# Reading a Binder Interface on a Flavodoxin-Domain Protein

The target is a flavodoxin domain-containing protein from Oscillospiraceae; the sequence shown may be one domain of it. Domains of this family typically hold a flavin cofactor and take part in electron transfer. Every structure and outcome below is computed, not measured, and only experiments could confirm the binding effects.

Target sequence: MTKTILVAYRSHYGSSRRYAGWLAERLHCPAVEWDQVRPEALAGVQTLVLVGGVYAGCWSCASGVKKRAAQLAGKEVVACFCGLTPREEVDLNALKGQDLPSGAAAFWLPGDFDFAALGLVHKGLIRLARRDLLGVAVRRADEGELAPVLAYLQGAGAQR

The starting design is a small helical protein of 63 residues.

Starting design: DFFEELEKNPELMREFYRAVQDEYDELKDYNNPEAKRYKRILERILRILRAGFGFDPDEFRRQ

The predicted pose of the binder on its target:
Amino acid sequence: MTKTILVAYRSHYGSSRRYAGWLAERLHCPAVEWDQVRPEALAGVQTLVLVGGVYAGCWSCASGVKKRAAQLAGKEVVACFCGLTPREEVDLNALKGQDLPSGAAAFWLPGDFDFAALGLVHKGLIRLARRDLLGVAVRRADEGELAPVLAYLQGAGAQR
Amino acid sequence: DFFEELEKNPELMREFYRAVQDEYDELKDYNNPEAKRYKRILERILRILRAGFGFDPDEFRRQ
């Protein structure tokens, strides 16, 4: 392997963690929680893959990117936005412009959702504060959705 | 009905408070319209829980 890749995730409902786990397995690299990444863990990293959910138009990894701007200088950032919005309705360019440094690569991954499987606390939170989710059909994160991300990381850029 | 279940189980009420606080903390630095609306809803819930059930805001502050 000629590049050092780190996969980091910040997950509220599990989808981002599952995608990060699948990526780390396929790339034979570590996957860590984004909030726990120390500066020394980034020192040898050439490509940082960030997987995080989008809530209320806000990407879960965004504050950590802003906080770590100095440590990320000169590194490639690859962002995976995970959420429940149908892909055809996603404004990926808006998310990129809001939360990422210029030149970062970005991908959209459909997230898990199964209201019936949630614990009582999360059901209550959704009923009180996220009524937009009450009609959403069951969906599951799908490892196959990572194909474009893997092609980007393993093939197109590295094979030159 | 949901609050009735929480009143019967203090541990669940603490979990709910923490979940609401965590969501609020995620949105704290965002100012887009959707985030502002969601923050106002979460703030209202937090105020009700603090006033009605005596939660200490500092105990649940995100680290």

In its modelled pose, three binder helices and a loop sit against the target. At one end, binder F2, F3, F16 and I45 rest on a greasy target helix that includes L120, V121, G124, L125 and L128. In the middle, binder E23 hydrogen-bonds to target Y13, and E26 forms a salt bridge with target R10 and a hydrogen bond to H12. At the other end, L27, Y30, N32, E34 and Y38 gather around target A56, C58 and W59, with Y38 also reaching A129 and R130. Binder R62 lies near target R10, a pairing of like charges.

Each trial below makes its changes in the best design so far. Try to answer each question before reading on.

## Trial 1: L27M and L42S

Binder L27, on helix 2, packs against target C58. L42, on helix 3, makes only slight contact with target L125 and A129. Do L27M and L42S together raise, lower or preserve predicted binding to the target?

They lower it, by a large margin in the prediction, so the starting design remains the best design so far. The model gives no trustworthy pose for the variant, so its new contacts cannot be read. One plausible factor is that serine puts a small polar group where a greasy side chain had been, but the two changes are not separated.

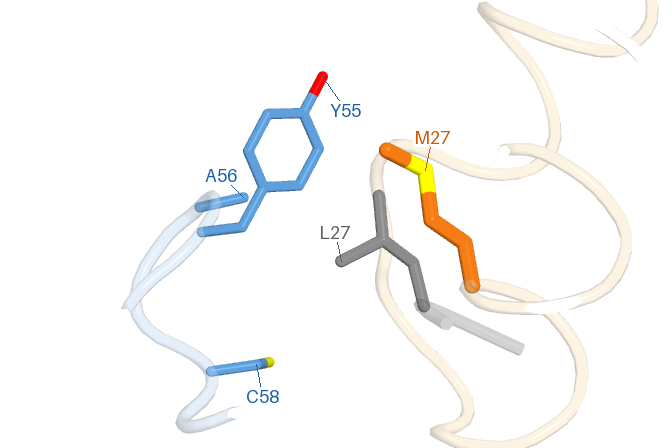
Close-up of L27M, with the old side chain in gray, the new one in orange and target residues Y55, A56 and C58 in blue. Each close-up shows one of several predicted models, with close polar atoms joined by dashes; the text counts only contacts that most of the models share.

## Trial 2: E34L and A35I

Both residues open helix 3. Binder E34 packs on target A56, while A35 lightly touches A56 and C58. If the best design so far acquires E34L and A35I, which way does predicted binding move?

Downward, most likely, and plainly so; the starting design is kept. No reliable pose emerges. Both new side chains are bulkier or greasier than the ones they replace, and this may suit a close contact with small A56 poorly.

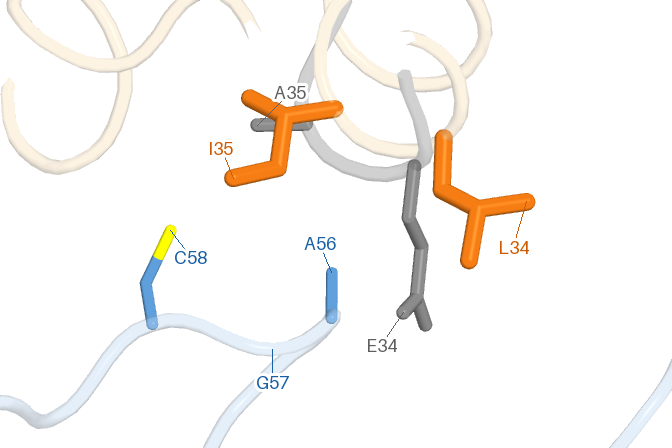
Close-up of E34L and A35I beside target residues A56, G57 and C58.

## Trial 3: E23S and L42F

Binder E23, on helix 2, hydrogen-bonds to target Y13 and packs on L125. L42 grazes L125 and A129 from helix 3. With E23S and L42F, is the binder predicted to become less sticky toward the target?

Yes, less sticky, by a plain margin, and the starting design carries on. The variant's placement is too uncertain to show what S23 and F42 touch. Serine is shorter and uncharged, so losing the reach of E23 may contribute, though the larger F42 could matter too.

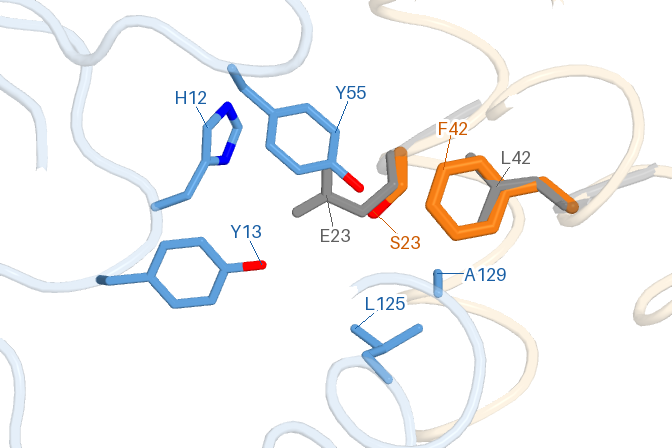
Close-up of E23S and L42F with target residues H12, Y13, Y55, L125 and A129.

## Trial 4: I45Y and R62Q

Binder I45 packs on target L128 from helix 3. R62, in the loop near the chain's end, sits close to target R10, like charge facing like. Do I45Y and R62Q raise, lower or preserve predicted binding?

They lower it plainly, and the best design so far is unchanged. This happens even though R62Q removes a like-charge pairing. The modelled pose is not dependable, but tyrosine is larger and more polar than isoleucine, which may fit less well against L128.

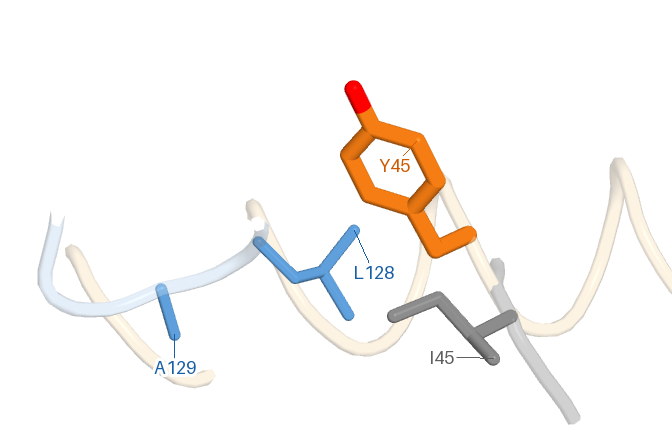
Close-up of I45Y near target residues L128 and A129.

## Trial 5: F16S and E23S

Binder F16 packs on target V121, L125 and L128, in the middle of the greasy patch. E23 again holds Y13 and L125. Suppose the best design so far takes on F16S and E23S: where does predicted binding go?

Downward, and far, so the starting design stays. The model cannot place this variant with confidence. A likely contributor is the loss of a large aromatic side chain from a greasy surface, since serine offers little to cover it.

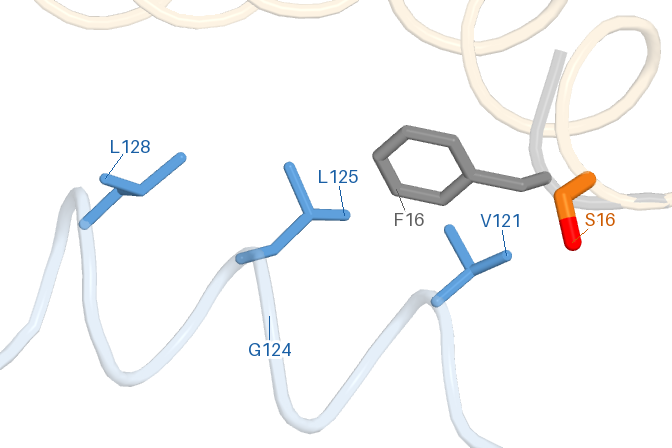
Close-up of F16S against target residues V121, G124, L125 and L128.

## Trial 6: E23G and E26N

Both changes fall on helix 2. Binder E23 touches target Y13 and L125; E26 pairs with target R10 and hydrogen-bonds to H12. Does the variant with E23G and E26N become less sticky in the prediction?

Yes, much less sticky, and it is set aside. Its pose is unresolved, so no replacement contacts can be named. Together the changes remove two negative charges near target R10, a probable cost, although the shares of G23 and N26 remain unknown.

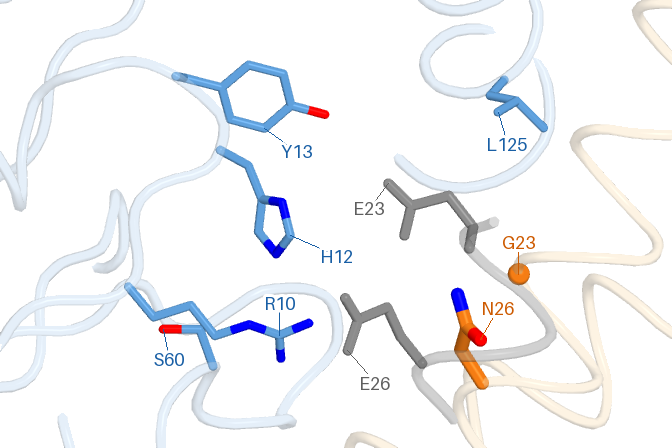
Close-up of E26N and E23G with target residues R10, H12, Y13, S60 and L125.

## Trial 7: E23R and E34R

Here two acids become bases. Binder E23 contacts target Y13 and L125, and E34 packs on target A56. Do E23R and E34R raise, lower or preserve predicted binding?

They lower it, again by a large margin, so the starting design goes forward. No settled pose is available. Reversing charge at both positions adds positive charge to a binder whose target site already contains R10 and R130, so repulsion is a reasonable suspicion.

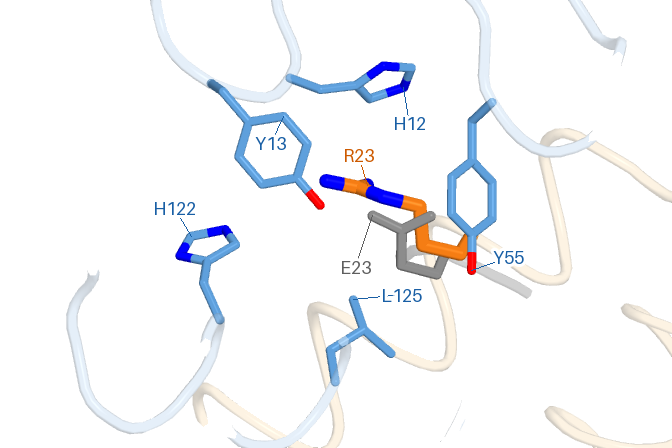
Close-up of E23R with target residues H12, Y13, Y55, H122 and L125.

## Trial 8: Y30F and A35G

Binder Y30, in the loop between helices 2 and 3, packs on target C58, and its side chain hydrogen-bonds to the backbone of target W59. A35 lightly touches A56 and C58. With Y30F and A35G in place, which direction would predicted binding take?

Downward, most likely, by a plain margin; the best design so far stands. The interface cannot be read with confidence. Phenylalanine lacks tyrosine's hydroxyl and cannot keep that side-chain hydrogen bond, but A35G may weigh as much or more.

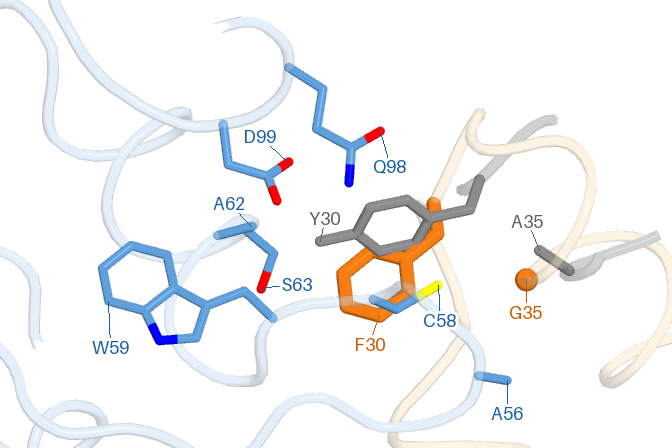
Close-up of Y30F and A35G with target residues A56, C58, W59, A62, S63, Q98 and D99.

## Trial 9: E23D and L27V

Two binder residues on helix 2 get shorter but keep their character. E23 hydrogen-bonds to target Y13 and packs on L125; L27 packs on target C58. Is the binder with E23D and L27V predicted to be less sticky?

No, it is predicted to be far stickier, and it becomes the best design so far. D23 now makes only faint contact with Y13 and L125, while V27 still packs on C58. Elsewhere, N32's side chain switches its hydrogen bond from the backbone of target A56 to that of G57, A35 gains a backbone-to-backbone hydrogen bond with A56, and E34 comes near target D132, a like charge. The contacts alone do not explain so large a gain.

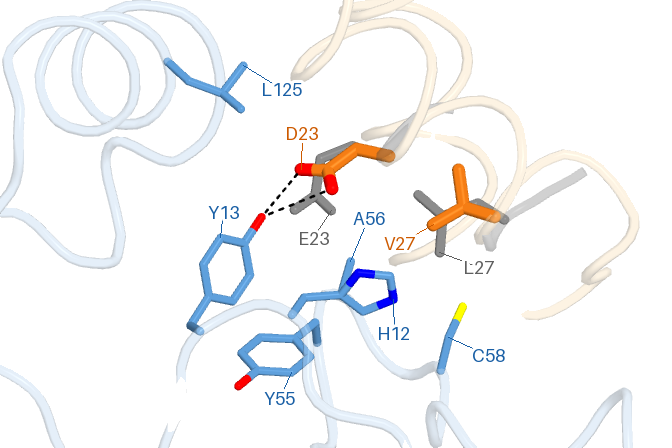
Close-up of E23D and L27V with target residues H12, Y13, Y55, A56, C58 and L125.

## Trial 10: F2L and I41M

Binder F2, on helix 1, packs on target L120, G124 and L128. I41, on helix 3, packs on A129. Do F2L and I41M raise, lower or preserve predicted binding?

They lower it by a large margin, so the design with D23 and V27 is retained. L2 still packs on L120 and G124, and adds K123 and R127, but no longer packs on L128; M41 keeps A129, and F16 gains G124. Losing an aromatic ring from the greasy patch may hurt, though the count of neighbors gives no warning of it.

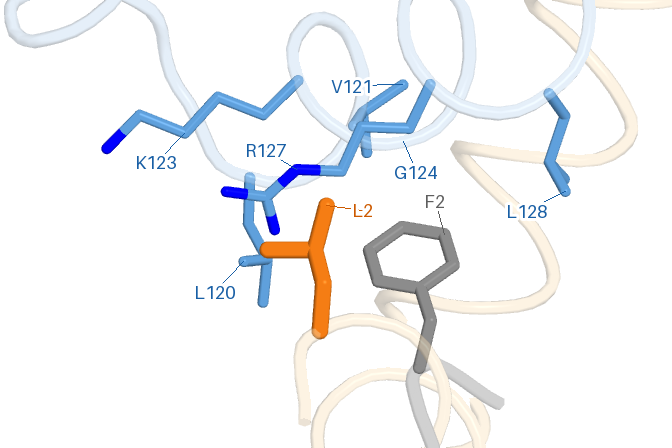
Close-up of F2L with target residues L120, V121, K123, G124, R127 and L128.

## Trial 11: N32T and I41L

The side chain of binder N32, in the loop, hydrogen-bonds to the backbone of target G57. I41 packs on A129. Were the best design so far to acquire N32T and I41L, which way would predicted binding shift?

Downward, plainly, and the best design so far holds. T32 only brushes target A56, G57 and Q98, without the hydrogen bond, while L41 still packs on A129. The lost bond is a possible cause. E34 also moves away from D132, yet that relief does not rescue the variant.

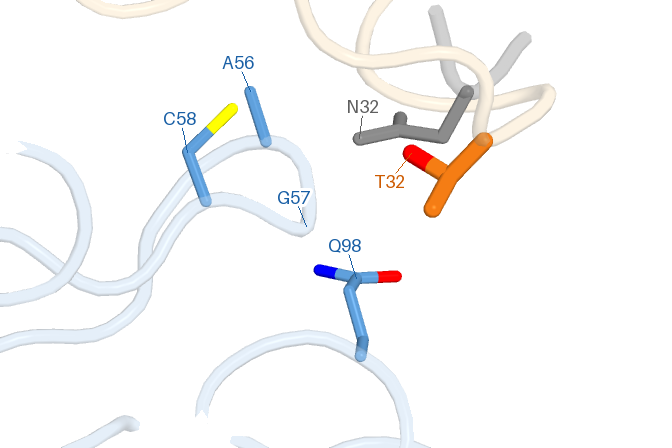
Close-up of N32T near target residues A56, G57, C58 and Q98.

## Trial 12: E15K and D23E

Binder E15 packs on target V121 from helix 2. D23 lightly touches target Y13 and L125, and D23E restores the starting residue there. Does the binder become less sticky in the prediction with E15K and D23E?

Yes, plainly less sticky, so neither change is kept. K15 barely meets V121. E23 packs on L125, F16 gains G124 and E26 packs on H12, but the hydrogen bonds of N32 to G57 and A35 to A56 disappear. Those losses may outweigh the gains; the trial cannot say which change brings them about.

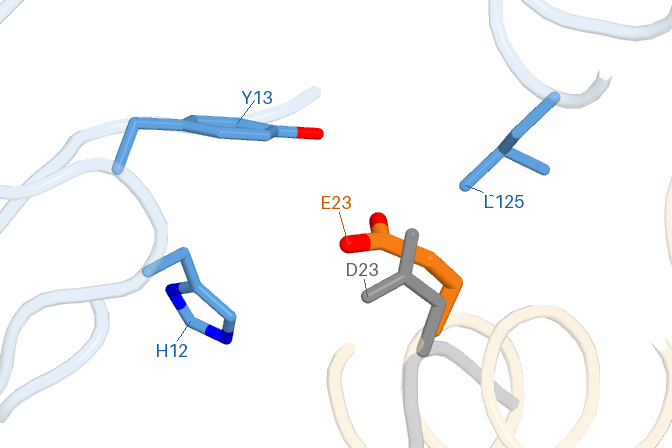
Close-up of D23E with target residues H12, Y13 and L125.

## Trial 13: L12I and E34A

Binder L12, on helix 2, packs on target L120 and V121. E34 packs on target A56 and lies near the like-charged D132. Do L12I and E34A raise, lower or preserve predicted binding?

They lower it plainly, and the best design so far is untouched. I12 keeps L120 but gives up V121, and A34 merely skims A56 and G57. Alanine is much smaller than glutamate, so lost packing may cost more than the removed like-charge pairing returns.

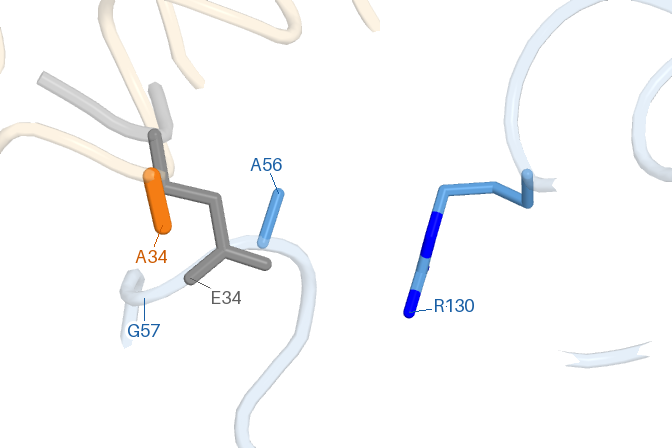
Close-up of E34A with target residues A56, G57 and R130.

## Trial 14: E5N and Y38D

Binder E5, on helix 1, makes slight contact with target L120. Y38, on helix 3, packs on target A56, A129 and R130. Given E5N and Y38D, where does predicted binding head?

Downward, and steeply; the variant is dropped. The model offers no firm pose for it. Aspartate could attract R130 by charge, but it is far smaller than tyrosine and has no ring to cover A56 and A129, a likely loss.

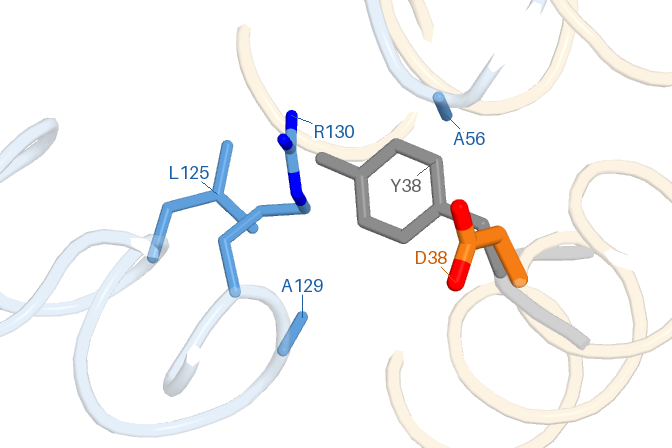
Close-up of Y38D, with the variant laid onto the earlier design's pose, beside target residues A56, L125, A129 and R130.

## Trial 15: D23E and E34N

Binder D23 grazes target Y13 and L125. E34 packs on A56, with D132 nearby. Is the binder predicted to lose stickiness with D23E and E34N?

Yes, a great deal of it, and the best design so far remains. Yet E23 forms hydrogen bonds to target H12 and Y13 and packs on L125, and E26 packs on H12. Against this, N34 hardly meets A56, and N32 loses its hydrogen bond to G57. More contacts at position 23 evidently do not guarantee a better prediction.

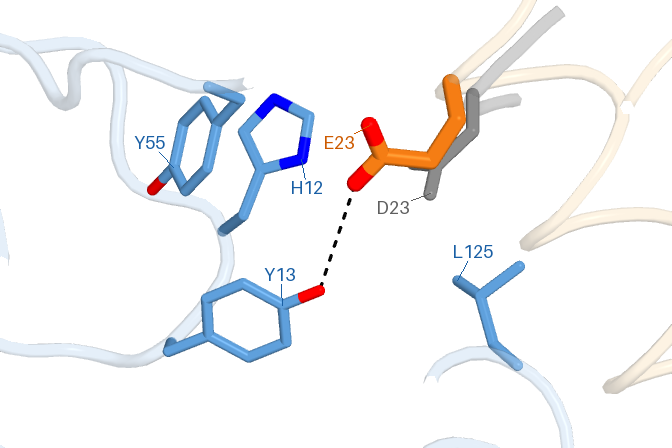
Close-up of D23E with target residues H12, Y13, Y55 and L125.

## Trial 16: D23H and Y30S

D23 has the same faint contacts with target Y13 and L125. Binder Y30 packs on target C58, and its side chain hydrogen-bonds to the backbone of W59. Do D23H and Y30S raise, lower or preserve predicted binding?

They roughly preserve it, so the best design so far keeps its place. H23 packs on target H12, Y55 and L125, while S30 scarcely meets C58. E26 also packs on H12 and S60, and N32's hydrogen bond returns from G57 to A56. The larger, aromatic H23 may make up for the smaller S30.

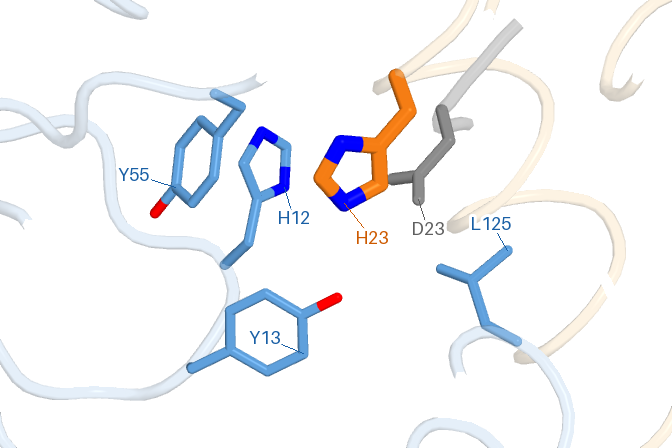
Close-up of D23H with target residues H12, Y13, Y55 and L125.

## Trial 17: E26T and Y30R

Binder E26 forms a salt bridge with target R10 and a hydrogen bond to H12. Y30 touches C58 and the backbone of W59. If E26T and Y30R enter the best design so far, which way does predicted binding go?

Probably nowhere; it stays about flat, and the changes are not adopted. T26 hydrogen-bonds to R10 and H12 and packs on C58 and S60. R30 packs on C58 and forms a salt bridge with target D99. One salt bridge is lost and another gained, which may help explain the near tie.

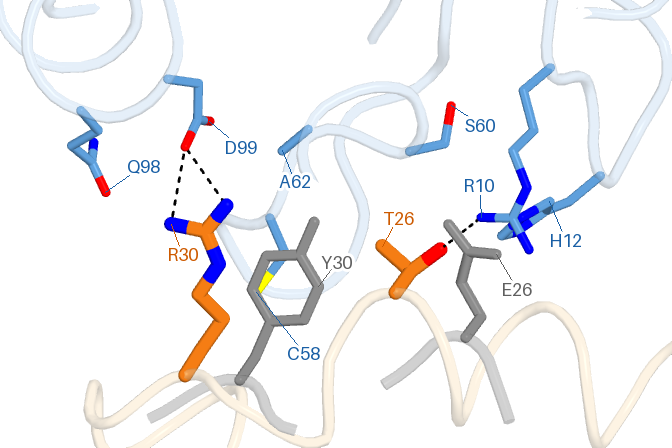
Close-up of Y30R and E26T with target residues R10, H12, C58, S60, A62, Q98 and D99.

## Trial 18: E5V and E15Q

Binder E5 lightly touches target L120, and E15 packs on V121. Does the variant with E5V and E15Q become less sticky in the prediction?

No, about equally sticky, so the best design so far stays as it is. V5 still only grazes L120, and Q15 contacts V121 more weakly. Both residues sit at the margin of the greasy patch, and the contacts change little, in keeping with the small effect.

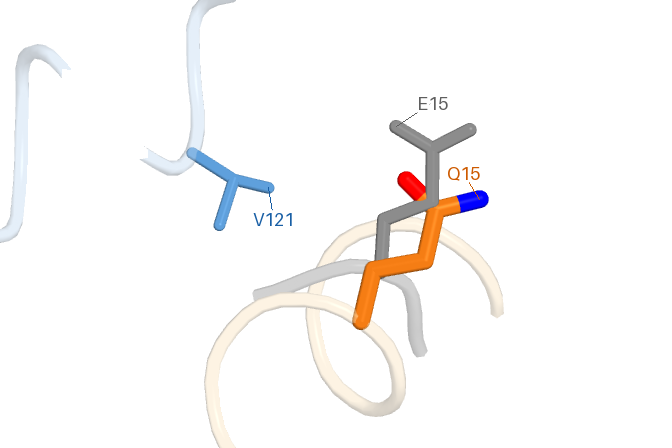
Close-up of E15Q beside target residue V121.

## Trial 19: A19L and E26D

Binder A19, on helix 2, slightly touches target V121 and L125. E26 forms its salt bridge with target R10 and hydrogen-bonds to H12. Do A19L and E26D raise, lower or preserve predicted binding?

They raise it plainly, and the variant becomes the best design so far. L19 packs on target V121, H122 and L125. D26 keeps the salt bridge with R10 but drops the bond to H12. F2 adds V121, although N32 loses its bond to G57 and R62 again nears R10. A larger greasy side chain on a greasy patch is a likely help, though E26D arrives with it.

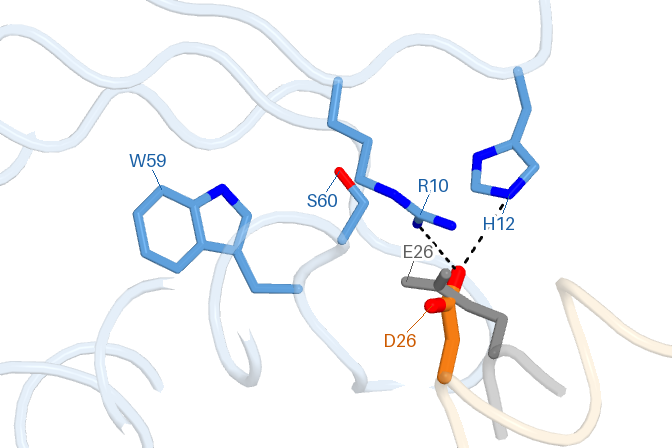
Close-up of E26D with target residues R10, H12, W59 and S60.

## What this target wants from a binder

The overall best design carries E23D, L27V, A19L and E26D, and is predicted to bind far better than the starting design.

Final design: DFFEELEKNPELMREFYRLVQDDYDDVKDYNNPEAKRYKRILERILRILRAGFGFDPDEFRRQ

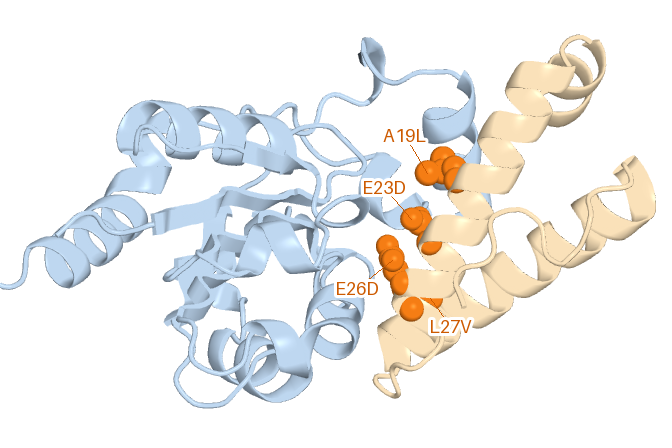
The whole final complex, with the target in pale blue, the binder in pale orange and the side chains that differ from the start shown as orange spheres.

The predictions favor a greasy face on the binder for the target helix running from L120 to A129. F2, F3, L12, F16, L19, I41 and I45 supply it in the final model. Large aromatic residues look valuable at positions 2 and 16, and leucine at 19 accompanies a gain. Small polar replacements there are best avoided, though every trial pairs two changes, so no single one is proven responsible.

Near target R10, an acid at position 26 is favored. Aspartate keeps the salt bridge, and threonine comes out about level in its pairing. At position 23, aspartate belongs to the better designs and histidine is tolerated, while variants with serine, glycine, arginine or a return to glutamate all fare worse in company with other changes.

Around target A56 and C58, the predictions favor compact V27, small A35, E34 and the broad ring of Y38. Every replacement tried at 34 accompanies a decline, despite the nearby D132 in some models. Position 30 is more forgiving: serine and arginine hold level, and only the pairing of phenylalanine with A35G declines. The broad lesson is to match greasy with greasy and acid with base, fit side chains to the space available, and not treat a longer list of contacts as proof of better binding.